The target is the chemotaxis protein CheX from Pontibacillus yanchengensis.

Target sequence: MASNQSVKEILNGTIESVKAVIPFEIEIEKPSFQDKPLLHTDLGVLIGVKGDIQGRLVIEGSKESVGLIGERMFGMPLEGEMLESFTGELANMIVGQLATIVSQRDVDIDITPPTLMDSINLFSQNEKALCVPVSLENQQSLQMTLLLED

Starting binder sequence: SPRLYLYRLIFRYMYLNQQLVKVIASGAPDAPEKAAKLIRKIEITIEEIKEAYRDVVAYEARQ

A model of the two together, with the target as the first chain:
């Protein structure tokens, strides 16, 4: 059973990681709980979370949003296979930062390497979702979703 | 060539991220320290890619 403190730590750690990786100012929108999330994405990252909480962390966005991040990061446009490769590497950076951050917190949480997903409906009868929209520049966005087991 | 150098840096960036994933997956007691070192190397490589791309643009503008 997840505690409120463990949920706070993974959520805050994820926010901190995303802020560290993305090379421009972002706005973290108000979190909301949902009982049956339906996730649709061009590009997404699935991360397993184990220990004091059991669940999954999903970070998703459009090709346009990932492209904006990559272009600002490298100062060059990314397209085609390079954009697809960057999506995986962005996920690796976020997960690496998150792992480092969580190791410094007073919680017993392990995270898994990321898995890329294209278009997937994530649906569970027994999972609660904590959804956190993230506003980027140029009206682009990401969404972070923490899927909590029971 | 400037473009070849840029591609070598992009491959280095990819390689470093792959190593980061391996460190996370290892579960070793020193994985957080190793991850932090890799992240710093990745950040340096990102800055090198930015500079290398500017060199490509300048070179190709003269062609």
């Amino acid at each position: 059973m997840a505690s409120n403190q463990s949920v706070k730590e993974i959520l805050n750690g994820t926010i901190e990681s995303v802020k560290a990786v993305i090379p421009f100012e972002i706005e973290i929108e108000k979190p909301s709980f949902q009982d049956k999330p339906l996730l649709h994405t061009d590009l997404g990252v699935l991360i397993g979370v184990k220990g004091d909480i059991q669940g999954r962390l999903v970070i998703e966005g459009s090709k346009e949003s990932v492209g904006l991040i990559g272009e600002r990061m490298f100062g060059m446009p990314l397209e085609g296979e390079m954009l697809e490769s960057f999506t995986g590497e962005l996920a690796n950076m976020i997960v690496g930062q998150l792992a480092t951050i969580v190791s410094q917190r007073d919680v017993d949480i392990d995270i898994t390497p990321p898995t890329l997903m294209d278009s997937i409906n994530l649906f569970s009868q027994n999972e609660k979702a904590l959804c956190v929209p993230v506003s980027l520049e140029n009206q682009q966005s990401l969404q972070m979703t923490l899927l909590l087991e029971d | 060539s400037p473009r070849l150098y840029l591609y070598r840096l992009i491959f280095r960036y990819m390689y470093l991220n792959q190593q980061l994933v391996k460190v996370i997956a290892s579960g070793a007691p020193d994985a957080p320290e190793k991850a932090a070192k890799l992240i710093r190397k990745i950040e340096i490589t990102i800055e090198e890619i930015k500079e290398a791309y500017r060199d490509v643009v300048a070179y190709e503008a003269r062609q």

All structures and binding effects described here are computed predictions, not measurements.

In round 1, if the binder receives Q18K and I46W, it is predicted to bind much less strongly. Q18, in helix 1, has no stable target contact, whereas I46, in helix 2, rests against target M73, F74 and M93. The variant cannot be placed reliably. Tryptophan may overfill this hydrophobic patch, but the two effects cannot be separated.

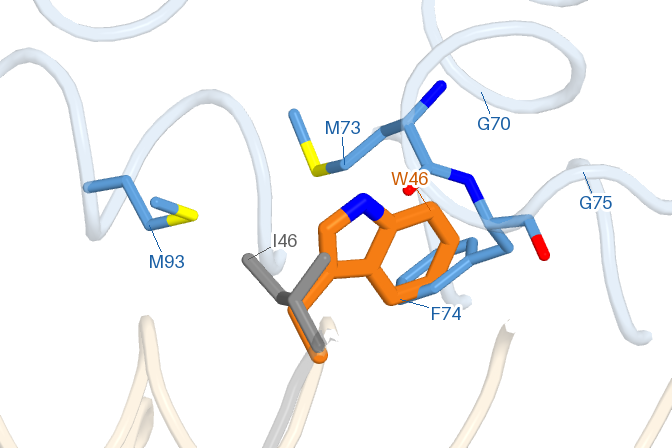
I46W overlaid on the parent's pose near target M73, F74 and M93, with the old side chain gray, the new one orange and target residues blue. The close-ups each come from a single predicted structure, whose polar contacts are dashed; the description keeps to bonds found in a majority of the models.

In round 2, with V21G in place, the binder is predicted to underperform the parent, still the starting design. V21 lies against target N92, and the variant has no dependable pose. Glycine removes that side chain and loosens helices, either of which might matter in this background.

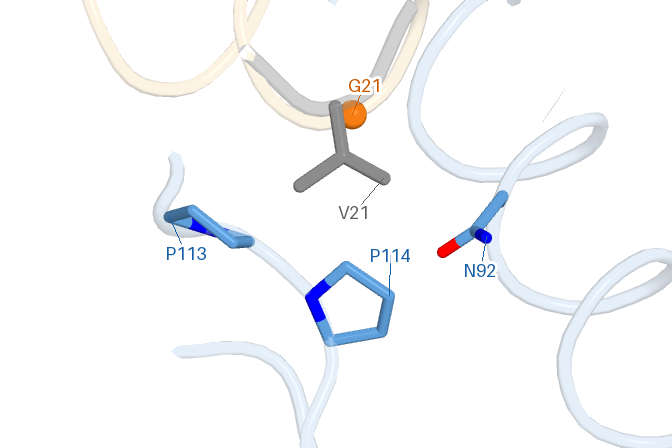
V21G overlaid on the parent's pose near target N92, P113 and P114.

In round 3, owing to Y7M and Y53L, the modelled complex weakens. The binder shifts, and position 7, previously without a lasting contact, meets target E81 and M82. Position 53 loses its hold on the target loop of G75, M76 and P77, which may suit a broad ring better than leucine.

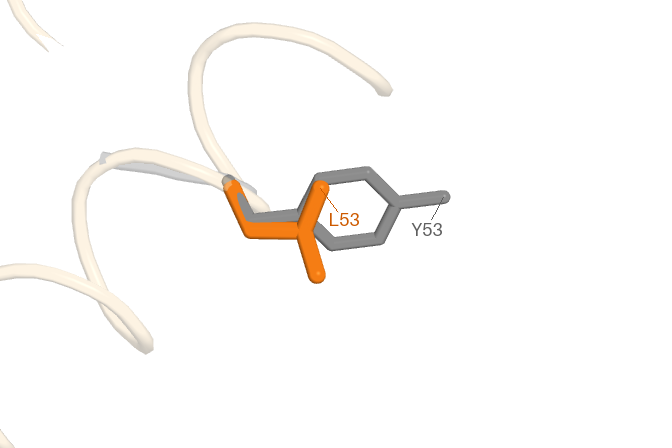
Y53L, with the parent overlaid on the new pose and no target residue close enough to draw.

In round 4, per the model, Y13F and Y53F greatly impair recognition of the target. In the parent, Y13 touches target F74, E89 and M93, while Y53 covers the G75 to P77 loop. Both rings remain, yet no trustworthy pose emerges, suggesting that at least one of the hydroxyls matters.

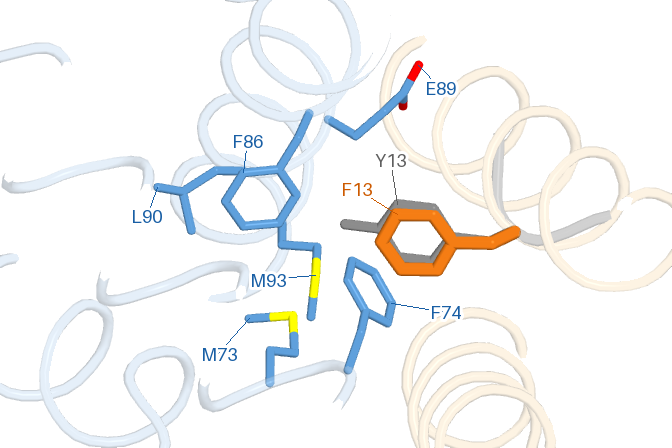
Y13F overlaid on the parent's pose near target F74, E89 and M93.

In round 5, if the binder carries I46A and Y53G, it is expected to bind far more weakly. The mutations strip away side chains that cover target M73, F74 and M93 and the neighboring loop, and the variant's position is uncertain. Lost hydrophobic contact is a plausible cause.

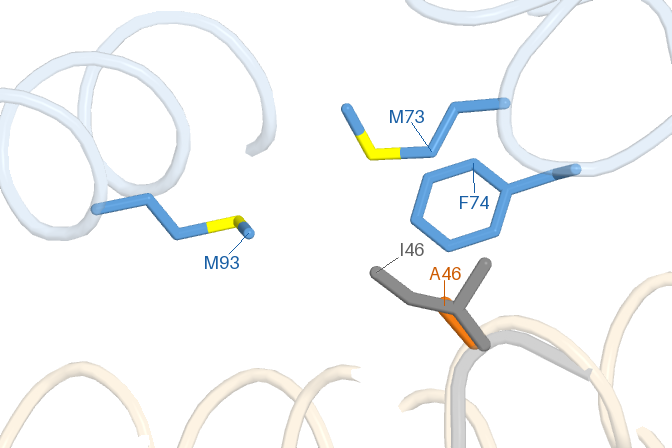
I46A overlaid on the parent's pose near target M73, F74 and M93.

In round 6, with E47A in place, the binder is predicted to outperform the parent by a wide margin. Neither residue at this helix 2 position holds a target contact, but the interface adjusts elsewhere. Binder Y13 gains a hydrogen bond to target E89, and binder N17 gains one to target N92. Binder L20 moves from target G96 to N92, and binder I46 releases target M93. The benefit appears indirect, perhaps because alanine favors the helix or removes a negative charge near an acidic target. This variant becomes the parent.

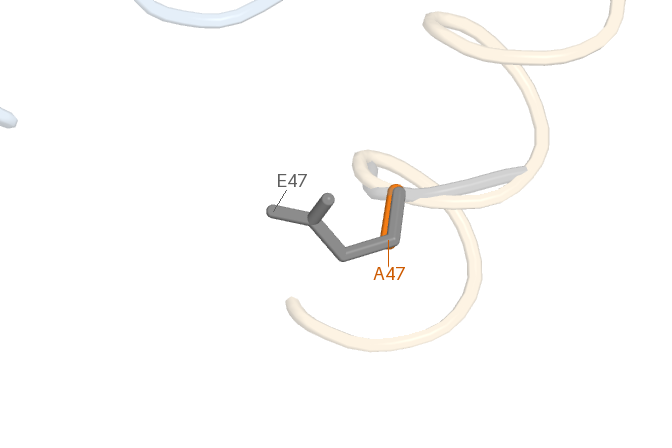
E47A, with no target residue close enough to draw.

In round 7, owing to Y5N, the predicted complex weakens. Position 5 has no persistent target contact before or after. Nevertheless, the hydrogen bonds from binder Y13 and N17 disappear, and binder L20 and I46 revert to their earlier partners. Asparagine, a poor helix former, may unsettle helix 1.

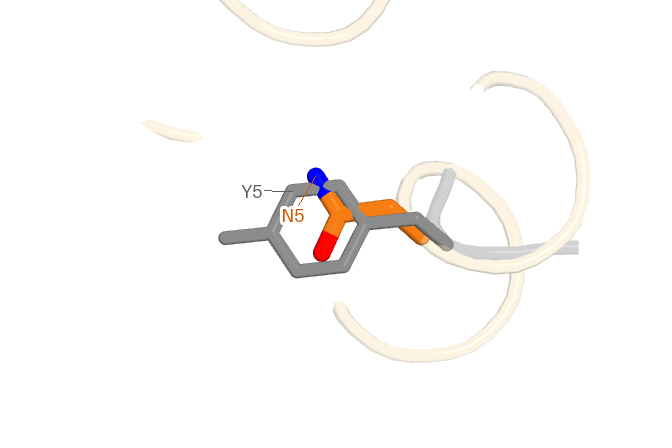
Y5N, with no target residue close enough to draw.

In round 8, per the model, A25E sharply impairs recognition. A25, in helix 1, only grazes target P113, while glutamate presses against it. The fuller contact may be outweighed by the cost of placing a charge beside a nonpolar proline ring.

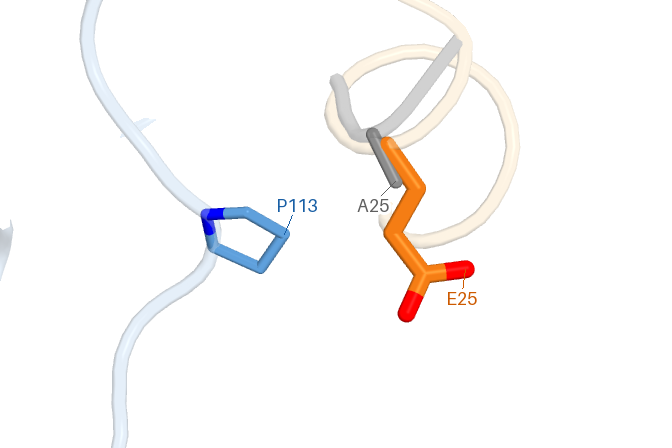
A25E beside target P113.

In round 9, if Y13F is made alone, the binder is predicted to bind much less strongly. Y13 lies against target F74 and E89 and hydrogen bonds to the latter. Phenylalanine keeps no stable contact, and the binder changes pose. Since only the hydroxyl is removed, its bond to the carboxylate likely helps position the binder.

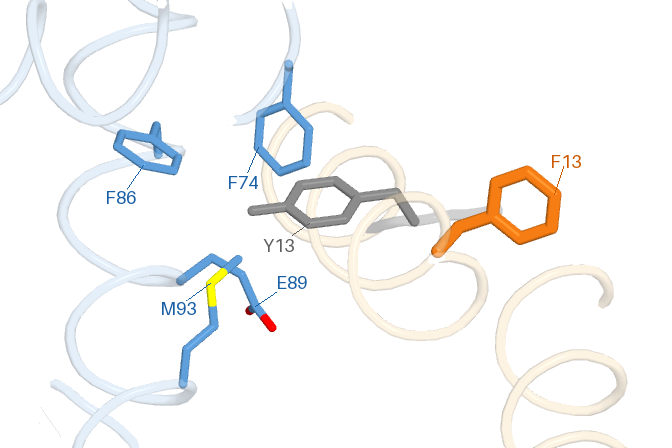
Y13F near target F74, F86, E89 and M93.

In round 10, with A36L in place, the binder is expected to fall far behind the parent. A36, in helix 2, brushes target T100, and the leucine variant finds no reliable pose. There may be too little room here for a larger side chain.

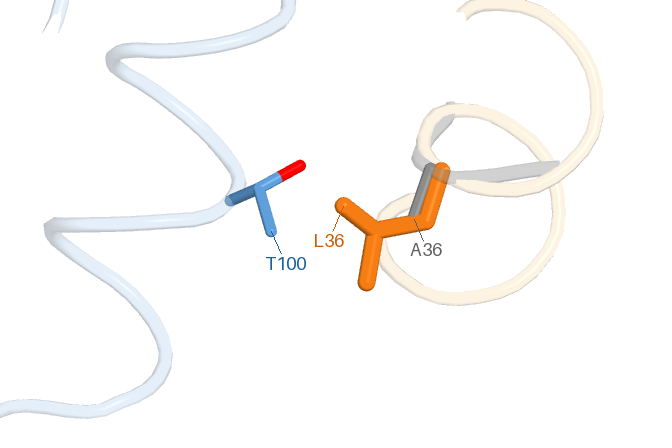
A36L overlaid on the parent's pose beside target T100.

In round 11, owing to I39V, the computed complex weakens greatly. Binder I39 spans target G96 and Q97, whereas valine reaches only Q97. Glycine leaves a shallow hollow on the target helix, and isoleucine's extra carbon seems necessary to fill it.

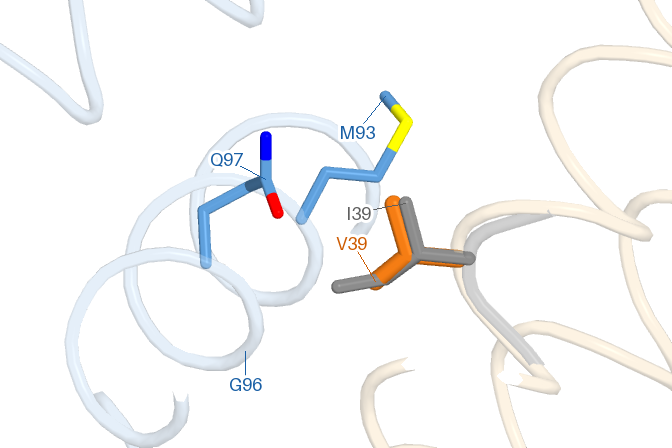
I39V near target M93, G96 and Q97.

In round 12, per the model, E43P severely impairs recognition. Binder E43 makes only glancing contact with target Q97, and proline makes none that lasts. The hydrogen bonds from binder Y13 and N17 vanish, and binder L20 slips from target N92 back to G96. Proline probably distorts helix 2, disturbing how helix 1 is presented.

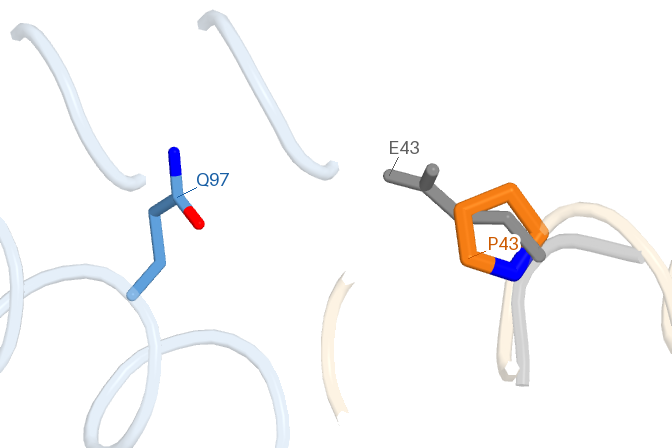
E43P beside target Q97.

In round 13, if the binder takes N17K and E43L, it is predicted to bind far less strongly. N17 sits against target E89 and N92 and hydrogen bonds to N92, while E43 just reaches target Q97. The variant has no credible pose. Lysine may be too long to reproduce the short amide's bond, although E43L could also contribute.

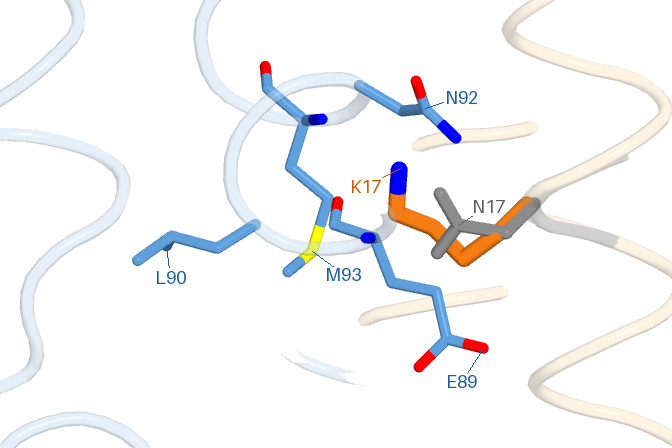
N17K overlaid on the parent's pose near target E89, N92 and M93.

In round 14, with I10M in place, the binder is predicted to perform far below the parent. I10 lightly touches target M76 and M82. Methionine settles against target F74 and M76, and binder L6 also reaches M76. However, binder Y13 and N17 lose their hydrogen bonds, and binder L20 leaves target N92. The added packing seems to pull helix 1 out of its preferred alignment.

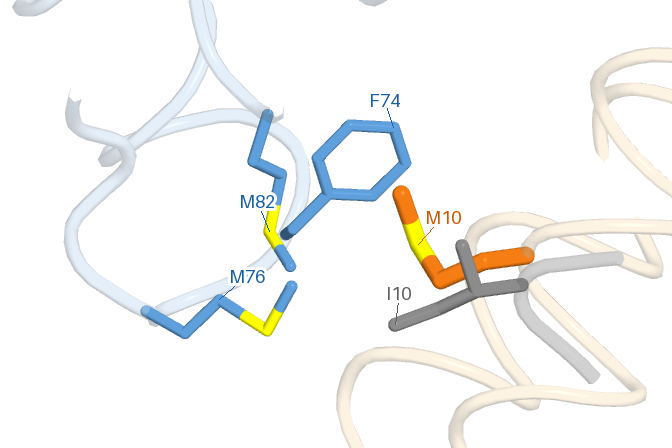
I10M near target F74, M76 and M82.

In round 15, owing to Y13R and I46K, the modelled complex weakens substantially. In a changed pose, R13 forms a salt bridge with target E89, replacing tyrosine's hydrogen bond and its packing against target F74. K46 loses isoleucine's contacts with target M73 and F74. The charge pair apparently cannot make up for uncovering this nonpolar patch, though neither mutation is tested alone.

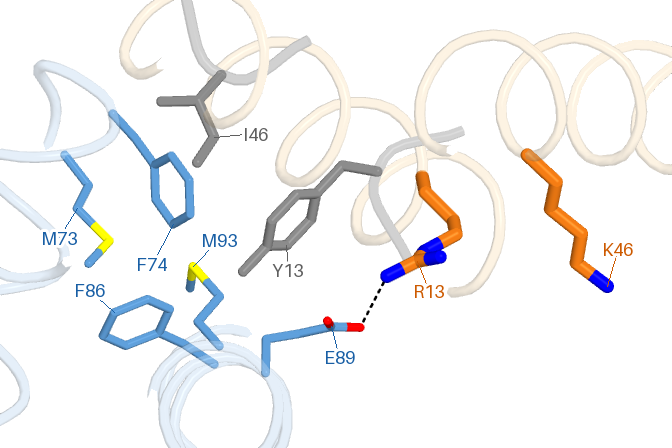
Y13R and I46K near target M73, F74, E89 and M93.

In round 16, per the model, A36L and I49L impair recognition. In the parent, A36 skims target T100 and I49 leans on target F74. The binder adopts another pose, in which neither leucine holds a contact. Crowding at position 36 would fit round 10, but the contacts do not explain why the pair loses less than A36L alone.

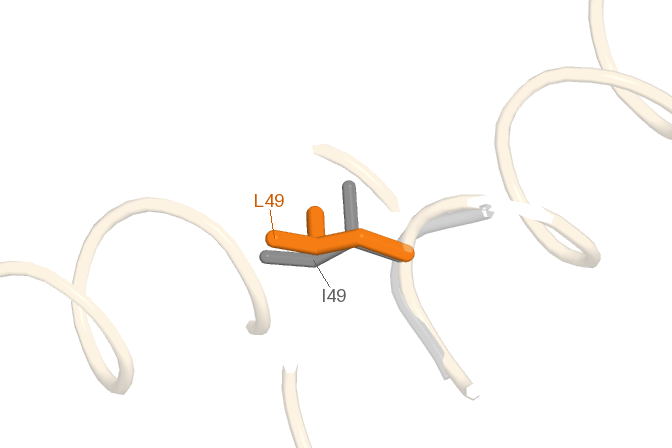
I49L, with the parent overlaid on the new pose and no target residue close enough to draw.

In round 17, if I24V and I49R are introduced, the binder is expected to bind much more weakly. I24 nestles among target V95, G96 and P113, and I49 adjoins target F74. No dependable pose remains. Shortening one hydrophobic side chain and charging the other could each undermine the fit.

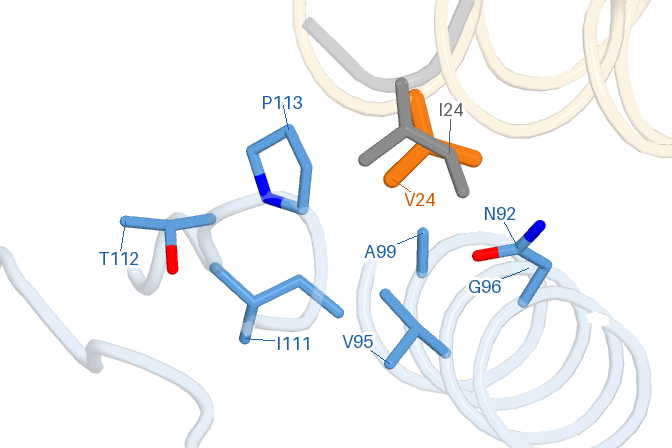
I24V overlaid on the parent's pose near target V95, G96 and P113.

In round 18, with V21G and K50R in place, the binder is predicted to outperform the parent. Binder K50 lies against target F74 and G75. Arginine keeps the F74 contact and hydrogen bonds to the backbone of target R72 and M73, plausibly using carbonyls exposed at the end of that helix. Glycine retains only a faint touch of valine's contact with target N92. Meanwhile, binder N17 adds a backbone hydrogen bond with N92, binder L20 reaches target M93, and binder M14 meets target M82. Glycine may allow a closer approach, but V21G alone was unfavorable in the starting design, and K50R is never tested alone, so neither can take sole credit. Both mutations are kept.

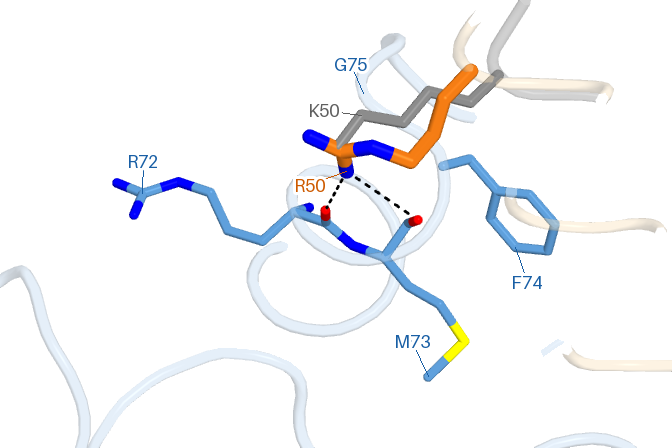
K50R near target R72, M73, F74 and G75.

The best design overall combines V21G, E47A and K50R. It is predicted to bind far better than the starting design, and its interface is modelled with confidence.

Final binder sequence: SPRLYLYRLIFRYMYLNQQLGKVIASGAPDAPEKAAKLIRKIEITIAEIREAYRDVVAYEARQ

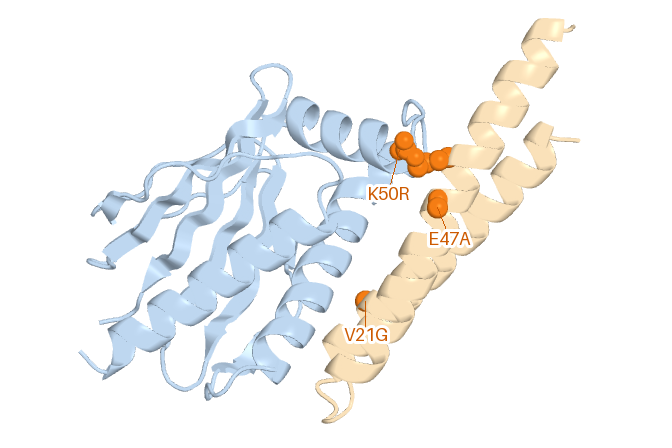
The whole final complex, with the target pale blue, the binder pale orange and the side chains that differ from the start as orange spheres.

Against CheX, the predictions favor closely fitted hydrophobic side chains around well-placed hydrogen bonds. On binder helix 1, they favor tyrosine at position 13, with its ring on target F74 and its hydroxyl at target E89, and asparagine at 17, bonded to target N92. Binder I10 and M14 cover target M82, binder L20 covers target N92 and M93, and binder I24 fits against target V95, G96 and P113.

On binder helix 2, they favor isoleucine at 39 over target G96 and Q97, and nonpolar side chains at 46 and 49 on the target's M73 and F74 patch. Tyrosine at 53 lies along target M76 and P77, while binder P32 meets target T100 and S103. Arginine at 50, bonded to the target backbone, is favored in combination with glycine at 21. Alanine is preferred at 25 and 36, where the target is close, and at 47, where it seems to act indirectly.

The predictions argue against removing the Y13 hydroxyl, shortening I39, adding bulk at 36, placing charges against nonpolar patches, or introducing poor helix formers at 5 and 43. They also disfavor extra packing that comes at the expense of the hydrogen bonds to target E89 and N92.